Antibody Fv mutants against a Picosynechococcus peptidoglycan binding-like domain

The target was a peptidoglycan binding-like domain-containing protein from an unclassified Picosynechococcus.

Target sequence: MAPSTTLQYIEGDLMRGQSVRTLQARLNDFRLLDKPIQVDGVFGRETKLAVMSFQEKRGLKMDGIVGTETTKALSR

Starting Fv, with heavy (HC) and light (LC) chains each numbered sequentially: VH: EVQLQQSGPELVKPGASVKISCKASGYTFTSYDINWMKQSPEKSLEWIGEIDPEDGDTTDNQKFKAKATLTVDKSSSTAYMQLKSLTSEDSAVYYCARETLQYWGQGTSVTVSS VL: DIVLTQSPASLAVSLGQRATISCRASESVSGEFRTSLQWYQQKPGQPPKVLIYAASNLESGVPARFSGSGSGTDFSLNIHPVEEDDIAMYFCQQNLQTPLTFGGGTKLEIK

A model of the two together, with the target as the first chain:
């Protein structure tokens, strides 16, 4: 069964797990915010902001959602 | 460990072309753009452009657009910069660096002399 | 193009004292998500080495005697206490917009 690849901020029910931890570490390589985000495996508001910053950098839709296009840009 | 290894120094005549290589290791080559910089003898650094190694798309400094051509070879994890129609003003050290300029190659000295 | 103007062009500082290098941008380098200003050290025959990113964040492995401050258009690199190993050129750099640009450099010497 294929796992979901969509990661996003869900207020009140934060997404968690190793895929979020991997994303967070990856985002920090790009120096996307004034401070590195916490690599805690919890998709919080800071992770959303870092995703939006990355999307701007890559000319993608700045929605803070790690869907197909953002995953391809991060994973290449 | 992330490394960018550039090709060796070049001594060339005016009007010639040179192609500088930048071989990447220690990370997934296609995940980060490669930037190129010129450092003249007066120690000023100038950004030449960047290339997306996945599709070869470039963003070029207009000042260098007629001078420099950026390419990549994904199979060898190598970025290239070709400088053409060389003059003495092109004598400099040229660097490649990975986005966001944390990791730099060792530099390639280009000397243009008659 | 965003022009970065460094001052002074050179300075000589006694060991153990404080060195302060200024970088002024012709327009704000504070973007929506971060301040896009970095500081680099370069020794002869070597590539630049990043010291500070996003105006004030110390890069991993860089001694704590280096610090950065500022926002908008006015930035400073501070070195305290100055050590002999700090003899080098120092550059600011912005990546808010293309072309990426560098300051003209500041030469630090020990007197």
């Amino acid at each position: 069964m294929a796992p979901s690849t969509t990661l996003q901020y869900i207020e009140g029910d934060l997404m968690r797990g190793q895929s979020v931890r991997t994303l967070q570490a990856r985002l920090n390589d790009f120096r996307l915010l004034d401070k590195p985000i916490q690599v805690d495996g919890v998709f919080g508001r800071e992770t959303k902001l870092a995703v939006m910053s990355f999307q701007e950098k890559r000319g993608l839709k700045m929605d803070g959602i790690v869907g197909t296009e953002t995953t391809k840009a991060l994973s290449r | 460990e992330v490394q960018l290894q550039q090709s060796g120094p070049e001594l060339v005549k005016p009007g010639a072309s040179v192609k500088i290589s930048c071989k990447a290791s220690g990370y997934t080559f296609t995940s980060y753009d490669i930037n190129w910089m010129k450092q003249s003898p007066e120690k000023s650094l100038e950004w030449i452009g960047e290339i997306d190694p996945e599709d070869g798309d470039t963003t070029d400094n207009q000042k260098f657009k007629a001078k420099a051509t950026l390419t990549v070879d994904k199979s060898s994890s190598t970025a290239y910069m070709q400088l053409k129609s060389l003059t003495s003003e092109d004598s400099a050290v040229y660097y490649c660096a990975r986005e966001t300029l944390q990791y730099w190659g060792q530099g390639t000295s280009v000397t243009v002399s008659s | 193009d965003i022009v970065l103007t460094q001052s002074p062009a050179s300075l000589a500082v006694s060991l153990g004292q404080r060195a302060t290098i200024s970088c002024r941008a012709s327009e704000s380098v504070s973007g929506e998500f971060r301040t896009s200003l970095q500081w680099y050290q370069q020794k002869p025959g070597q590539p630049p080495k990043v010291l500070i990113y996003a105006a004030s964040n110390l890069e991993s492995g860089v001694p704590a005697r280096f610090s950065g401050s500022g926002s908008g258009t006015d930035f400073s690199l501070n070195i305290h206490p100055v050590e002999e190993d700090d003899i080098a050129m120092y550059f600011c750099q912005q990546n808010l917009q293309t072309p990426l640009t560098f300051g003209g450099g500041t030469k630090l010497e020990i007197k």

All structures and effects on binding were computed, not measured.

The first mutant combined HC D33Q in CDR-H1 with LC E59W in CDR-L2. HC Asp33 had only grazed target Arg76, while LC Glu59 had formed a salt bridge with target Arg31. Predicted affinity fell sharply, and the starting design remained the current lead. The mutant could not be placed reliably on the target. Removing two carboxylates near target arginines probably cost electrostatic attraction, though neither mutation could be blamed alone.

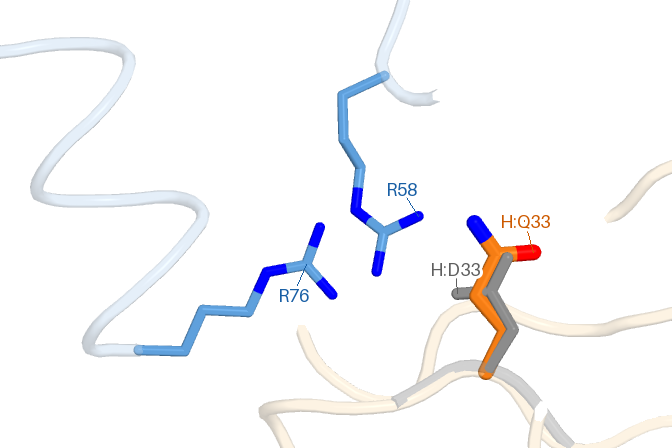
HC D33Q laid onto the starting pose near target Arg58 and Arg76, with the old side chain gray, the new one orange and target residues blue. Here and below, any dashes link polar atoms that lie close in one sampled model; only those that persist from model to model count as bonds in the text.

LC E32K reversed a charge in CDR-L1, where Glu32 had sat close to the like-charged Glu56 on a target helix. Predicted affinity rose, and the mutant became the current lead. Lys32 formed a salt bridge with Glu56. Turning repulsion into attraction was the likely source of the gain, which came even though HC Glu54 stopped packing against target Arg76.

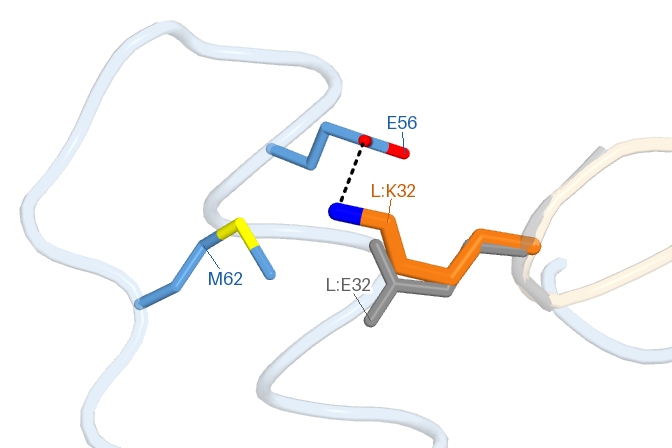
LC E32K with target Glu56 and Met62.

LC F33H changed the adjacent residue, whose phenyl ring had rested against target Leu33, Met52, Ser53, Glu56 and Met62. The calculation strongly disfavored it. His33 made backbone hydrogen bonds to Ser53 and Glu56 but no longer packed against Leu33 or Glu56. Among other shifts, the LC Lys32 salt bridge disappeared and HC Arg98 paired with target Asp29 while nearing the like-charged Arg31. A smaller, more polar ring apparently suited this leucine and methionine patch poorly.

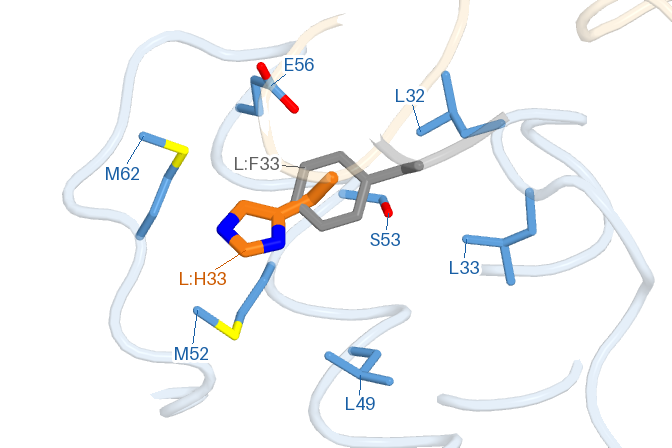
LC F33H among target Leu32, Leu33, Leu49, Met52, Ser53, Glu56 and Met62.

In CDR-H3, HC T100A trimmed a threonine that had packed against target Phe30. Predicted affinity fell. Ala100 only brushed Phe30 and Arg31, and a new hydrogen bond from HC Thr30 to the backbone of target Arg76 did not compensate. Alanine was probably too short to maintain contact with the aromatic ring.

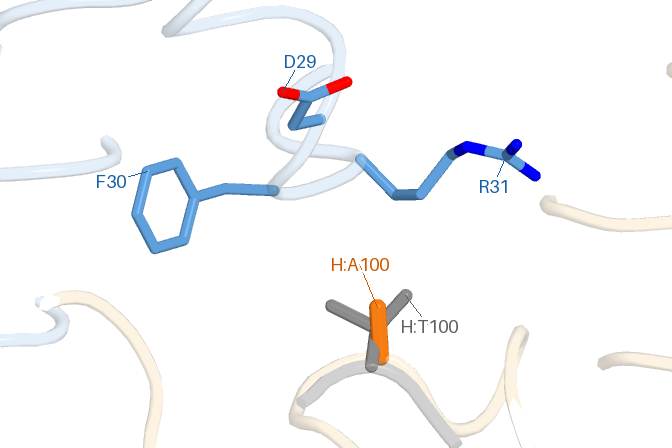
HC T100A beside target Asp29, Phe30 and Arg31.

LC K32P and LC R34E were made together. Lys32 had paired with target Glu56, and Arg34 had lain along the target loop of Leu32, Leu33 and Asp34. The pair was disfavored by the calculation. Pro32 hardly reached Glu56. Glu34 kept the loop packing and formed a salt bridge with target Lys57, but HC Glu99 lost its own packing and salt bridge with that lysine. The new ion pair thus seemed merely to replace an existing one while the Glu56 pairing was given up, although the two mutations were not separated.

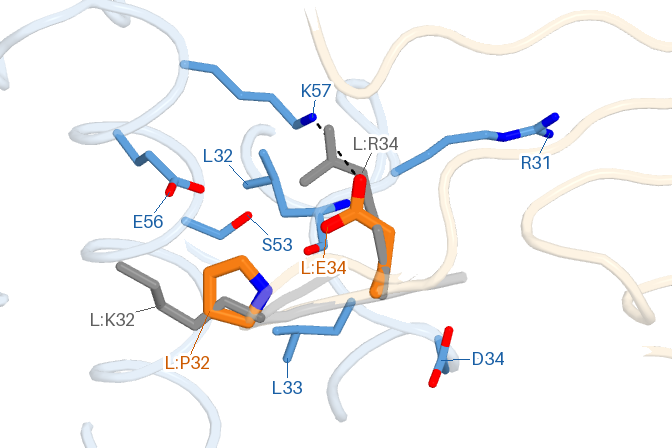
LC K32P and R34E with target Arg31, Leu32, Leu33, Asp34, Ser53, Glu56 and Lys57.

LC L100Y altered a CDR-L3 leucine that had no persistent contact with the target. Predicted affinity was essentially unchanged, and the current lead was kept. Tyr100 made no lasting contact either, so its ring and hydroxyl presumably had nothing to engage.

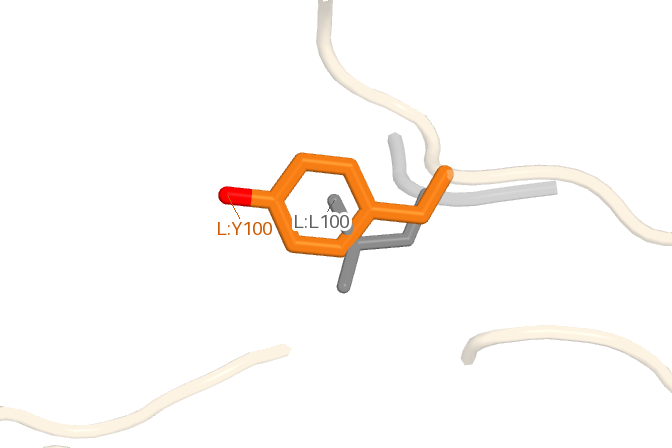
LC L100Y, with no target residue near enough to be drawn.

LC S56Q lengthened a CDR-L2 side chain that had lightly touched target Lys35. The calculation showed no clear preference, and the mutation was not retained. Gln56 touched Lys35 just as lightly, suggesting that extra reach offered little at this edge of the interface.

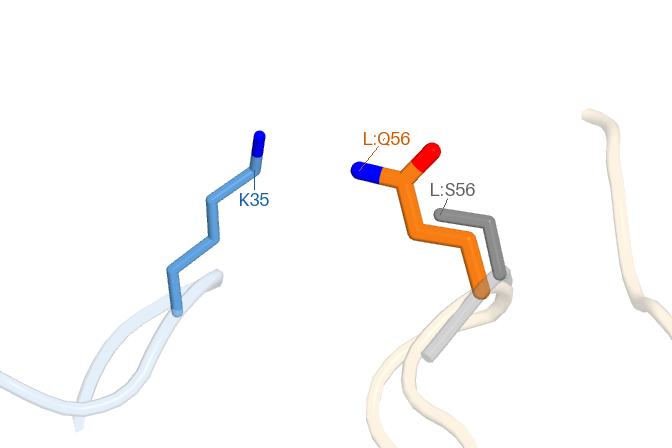
LC S56Q near target Lys35.

The next mutant paired HC E99D with LC R34P. HC Glu99, in CDR-H3, had packed against target Phe30 and Lys57 and formed salt bridges with Lys57 and Arg58, while LC Arg34 had lined the loop from Leu32 to Asp34. Predicted affinity fell steeply, and no dependable binding pose emerged. Aspartate keeps the charge but may have been too short to reach its partners, and proline removes a long side chain while constraining the backbone. Either or both could have been responsible.

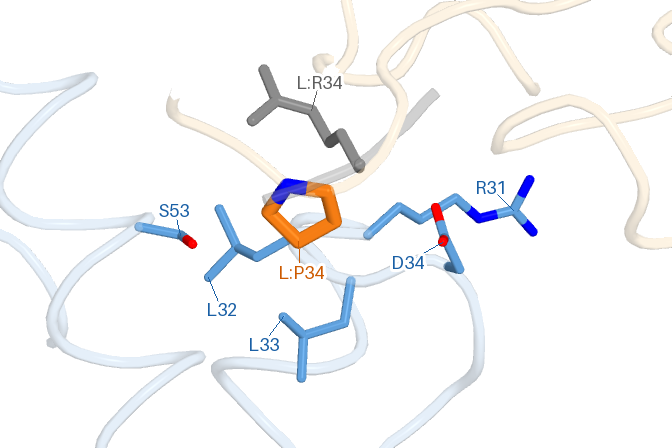
LC R34P with target Arg31, Leu32, Leu33, Asp34 and Ser53.

HC T100V was combined with LC F33N. The threonine had contacted target Phe30, and the phenylalanine had covered the patch around target Leu33, Met52 and Met62. This mutant was heavily disfavored, and its position on the target was uncertain. Valine resembles threonine in shape, whereas asparagine is much smaller and more polar than phenylalanine. Given the histidine result, F33N was the likelier cause, but valine was not tested alone.

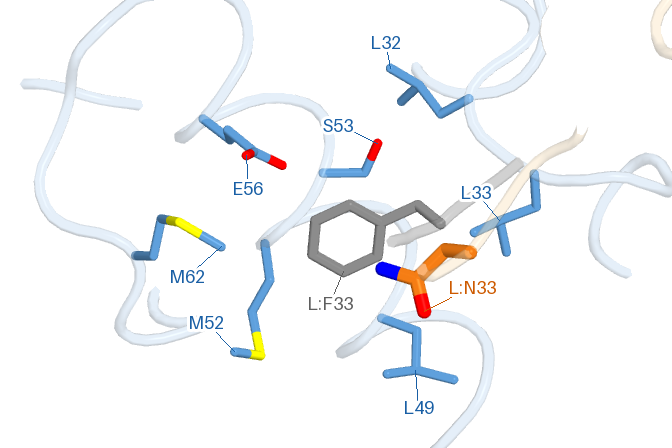
LC F33N among target Leu32, Leu33, Leu49, Met52, Ser53, Glu56 and Met62.

HC E54S shortened a CDR-H2 glutamate that, in the current lead, had no stable target contact. Predicted affinity rose substantially, and this mutant, still carrying LC E32K, became the current lead. Ser54 packed against Arg76, the last residue of the target sequence. HC Asp52 also packed against it, HC Thr30 hydrogen-bonded to its backbone, and the backbone of HC Ser31 hydrogen-bonded to it as well. The small side chain probably let Arg76 settle between CDR-H1 and CDR-H2, a fit worth more than an unpaired negative charge nearby.

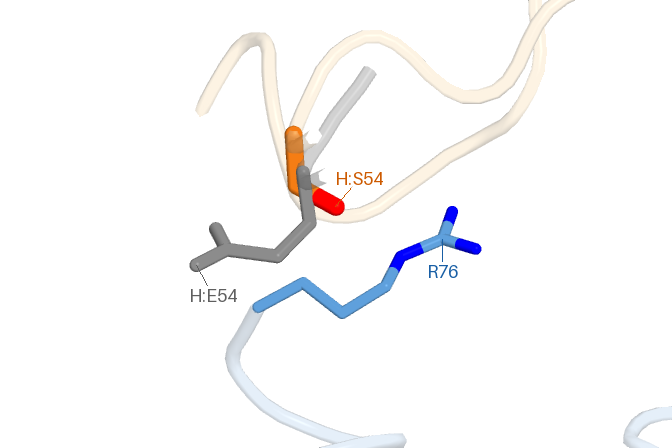
HC E54S beside target Arg76.

LC L100Y was tried again on this background, where Leu100 still lacked a steady target contact. Once more, predicted affinity held about level, and leucine was kept. Tyr100 found no partner. The backbone hydrogen bond from HC Ser31 to target Arg76 was lost, with no evident cost.

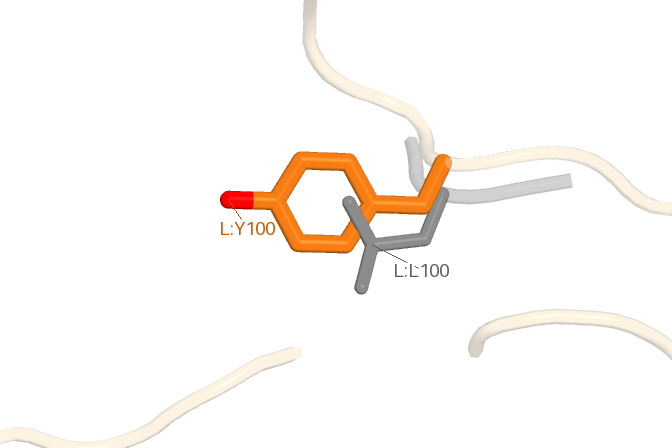
LC L100Y on the Ser54 background, with no target residue within drawing range.

HC I34M in CDR-H1 and HC R98K at the base of CDR-H3 changed two residues that had not consistently touched the target. The calculation favored the pair, and both were carried into the current lead. Neither new side chain made a steady contact, but HC Asp33 gained a salt bridge with target Arg58, and HC Gln102 packed against target Arg31. The effect was probably indirect, through adjustment of the HC loops, and could not be assigned to either mutation.

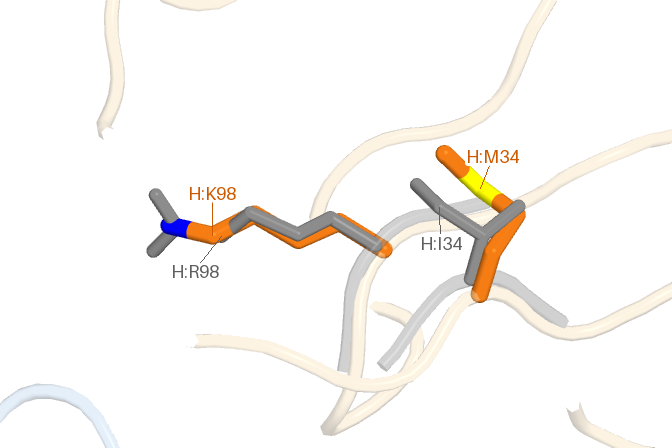
HC I34M and R98K, with no target residue close enough to appear.

HC S54T was then made with LC T35I. Ser54 had packed against target Arg76, and Thr35, in CDR-L1, had made a backbone hydrogen bond to target Asp34. A large fall in predicted affinity followed. Thr54 only skimmed Arg76, and Ile35 lost the hydrogen bond, making just faint contact with Leu32 and Asp34. HC Thr30 lost its hydrogen bonds to Arg76 and HC Ser31 its backbone bond to Arg58, while HC Lys98 paired with target Asp29. Added bulk may have crowded Arg76, and isoleucine may have been a poor neighbor for the charged Asp34, but their shares were unresolved.

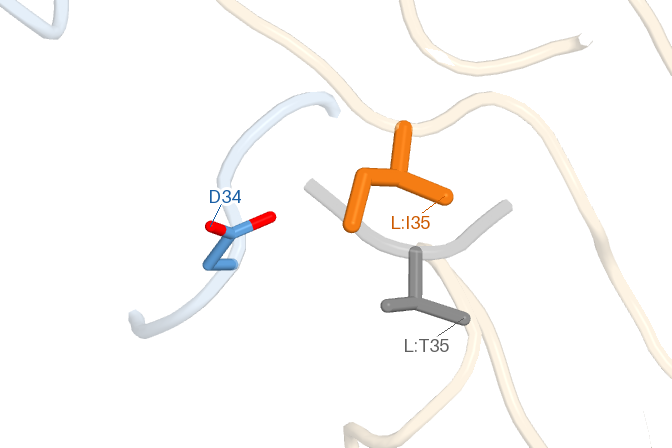
LC T35I near target Asp34.

LC F33A removed the ring that had packed against target Leu33, Met52, Ser53, Glu56 and Met62. It was strongly disfavored by the calculation. Ala33 kept packing only with Met52 and Ser53, adding backbone hydrogen bonds to Ser53 and Glu56. HC Thr100 lost its packing against target Phe30, and HC Glu99 its packing against Lys57. New polar contacts from the HC to target Asp29, Phe30 and Arg31 did not make up the difference. As with histidine, lost nonpolar contact seemed to unsettle the wider interface.

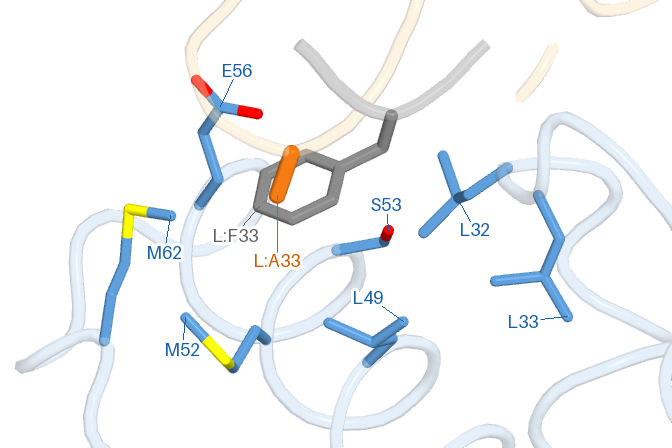
LC F33A among target Leu32, Leu33, Leu49, Met52, Ser53, Glu56 and Met62.

LC F33W placed a larger ring where phenylalanine had met that same patch. Predicted affinity fell, though less than with alanine, and phenylalanine was kept. Trp33 preserved all the packing partners and added a hydrogen bond to target Glu56, while LC Asn57 gained one to target Lys35. These contacts did not explain the decline; the indole may simply have been too bulky for a comfortable fit.

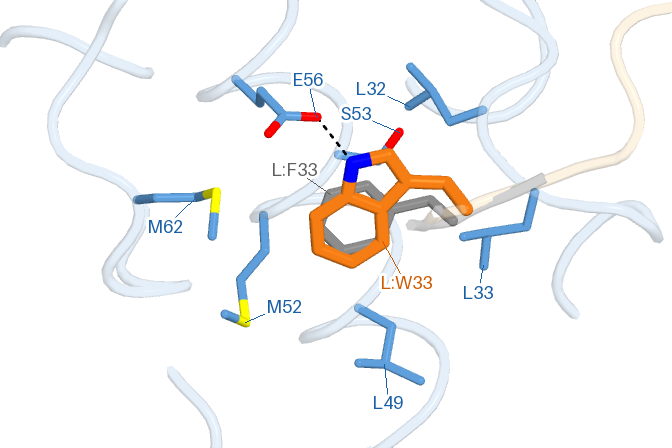
LC F33W among target Leu32, Leu33, Leu49, Met52, Ser53, Glu56 and Met62.

The best design overall carried LC E32K with HC I34M, E54S and R98K. Its predicted affinity was far above that of the starting Fv, and its interface was modelled with confidence.

Final sequence: VH: EVQLQQSGPELVKPGASVKISCKASGYTFTSYDMNWMKQSPEKSLEWIGEIDPSDGDTTDNQKFKAKATLTVDKSSSTAYMQLKSLTSEDSAVYYCAKETLQYWGQGTSVTVSS VL: DIVLTQSPASLAVSLGQRATISCRASESVSGKFRTSLQWYQQKPGQPPKVLIYAASNLESGVPARFSGSGSGTDFSLNIHPVEEDDIAMYFCQQNLQTPLTFGGGTKLEIK

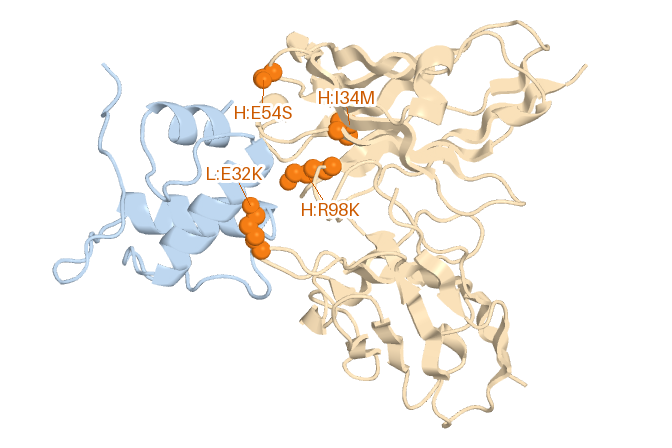
The final complex, with the target pale blue, the Fv pale orange and side chains that differ from the start as orange spheres.

Taken together, the predictions favored a nonpolar ring of phenylalanine size at LC 33, against target Leu33, Met52 and Met62, with a positive charge at LC 32 to meet target Glu56. Target Phe30 was better served by threonine than alanine at HC 100. Around target Arg76, the calculation preferred a small serine at HC 54, and behind the interface it favored HC Met34 and Lys98 as a pair.

The favored design also met the target's basic residues with carboxylates: HC Glu99 for Lys57 and Arg58, HC Asp33 for Arg58 and Arg76, HC Asp52 for Arg76, and LC Glu59 for Arg31. LC Arg34 and Thr35 held the target loop from Arg31 to Asp34. Where these positions were mutated, it was always in double mutants, so their individual importance remained an inference.

The predictions argued against a negative charge beside target Glu56, a smaller, more polar or larger residue at LC 33, and the proline-containing CDR-L1 mutants tried. New hydrogen bonds and salt bridges did not rescue mutants that gave up established packing, and the larger side chains tried at LC 56 and LC 100 brought no computed benefit.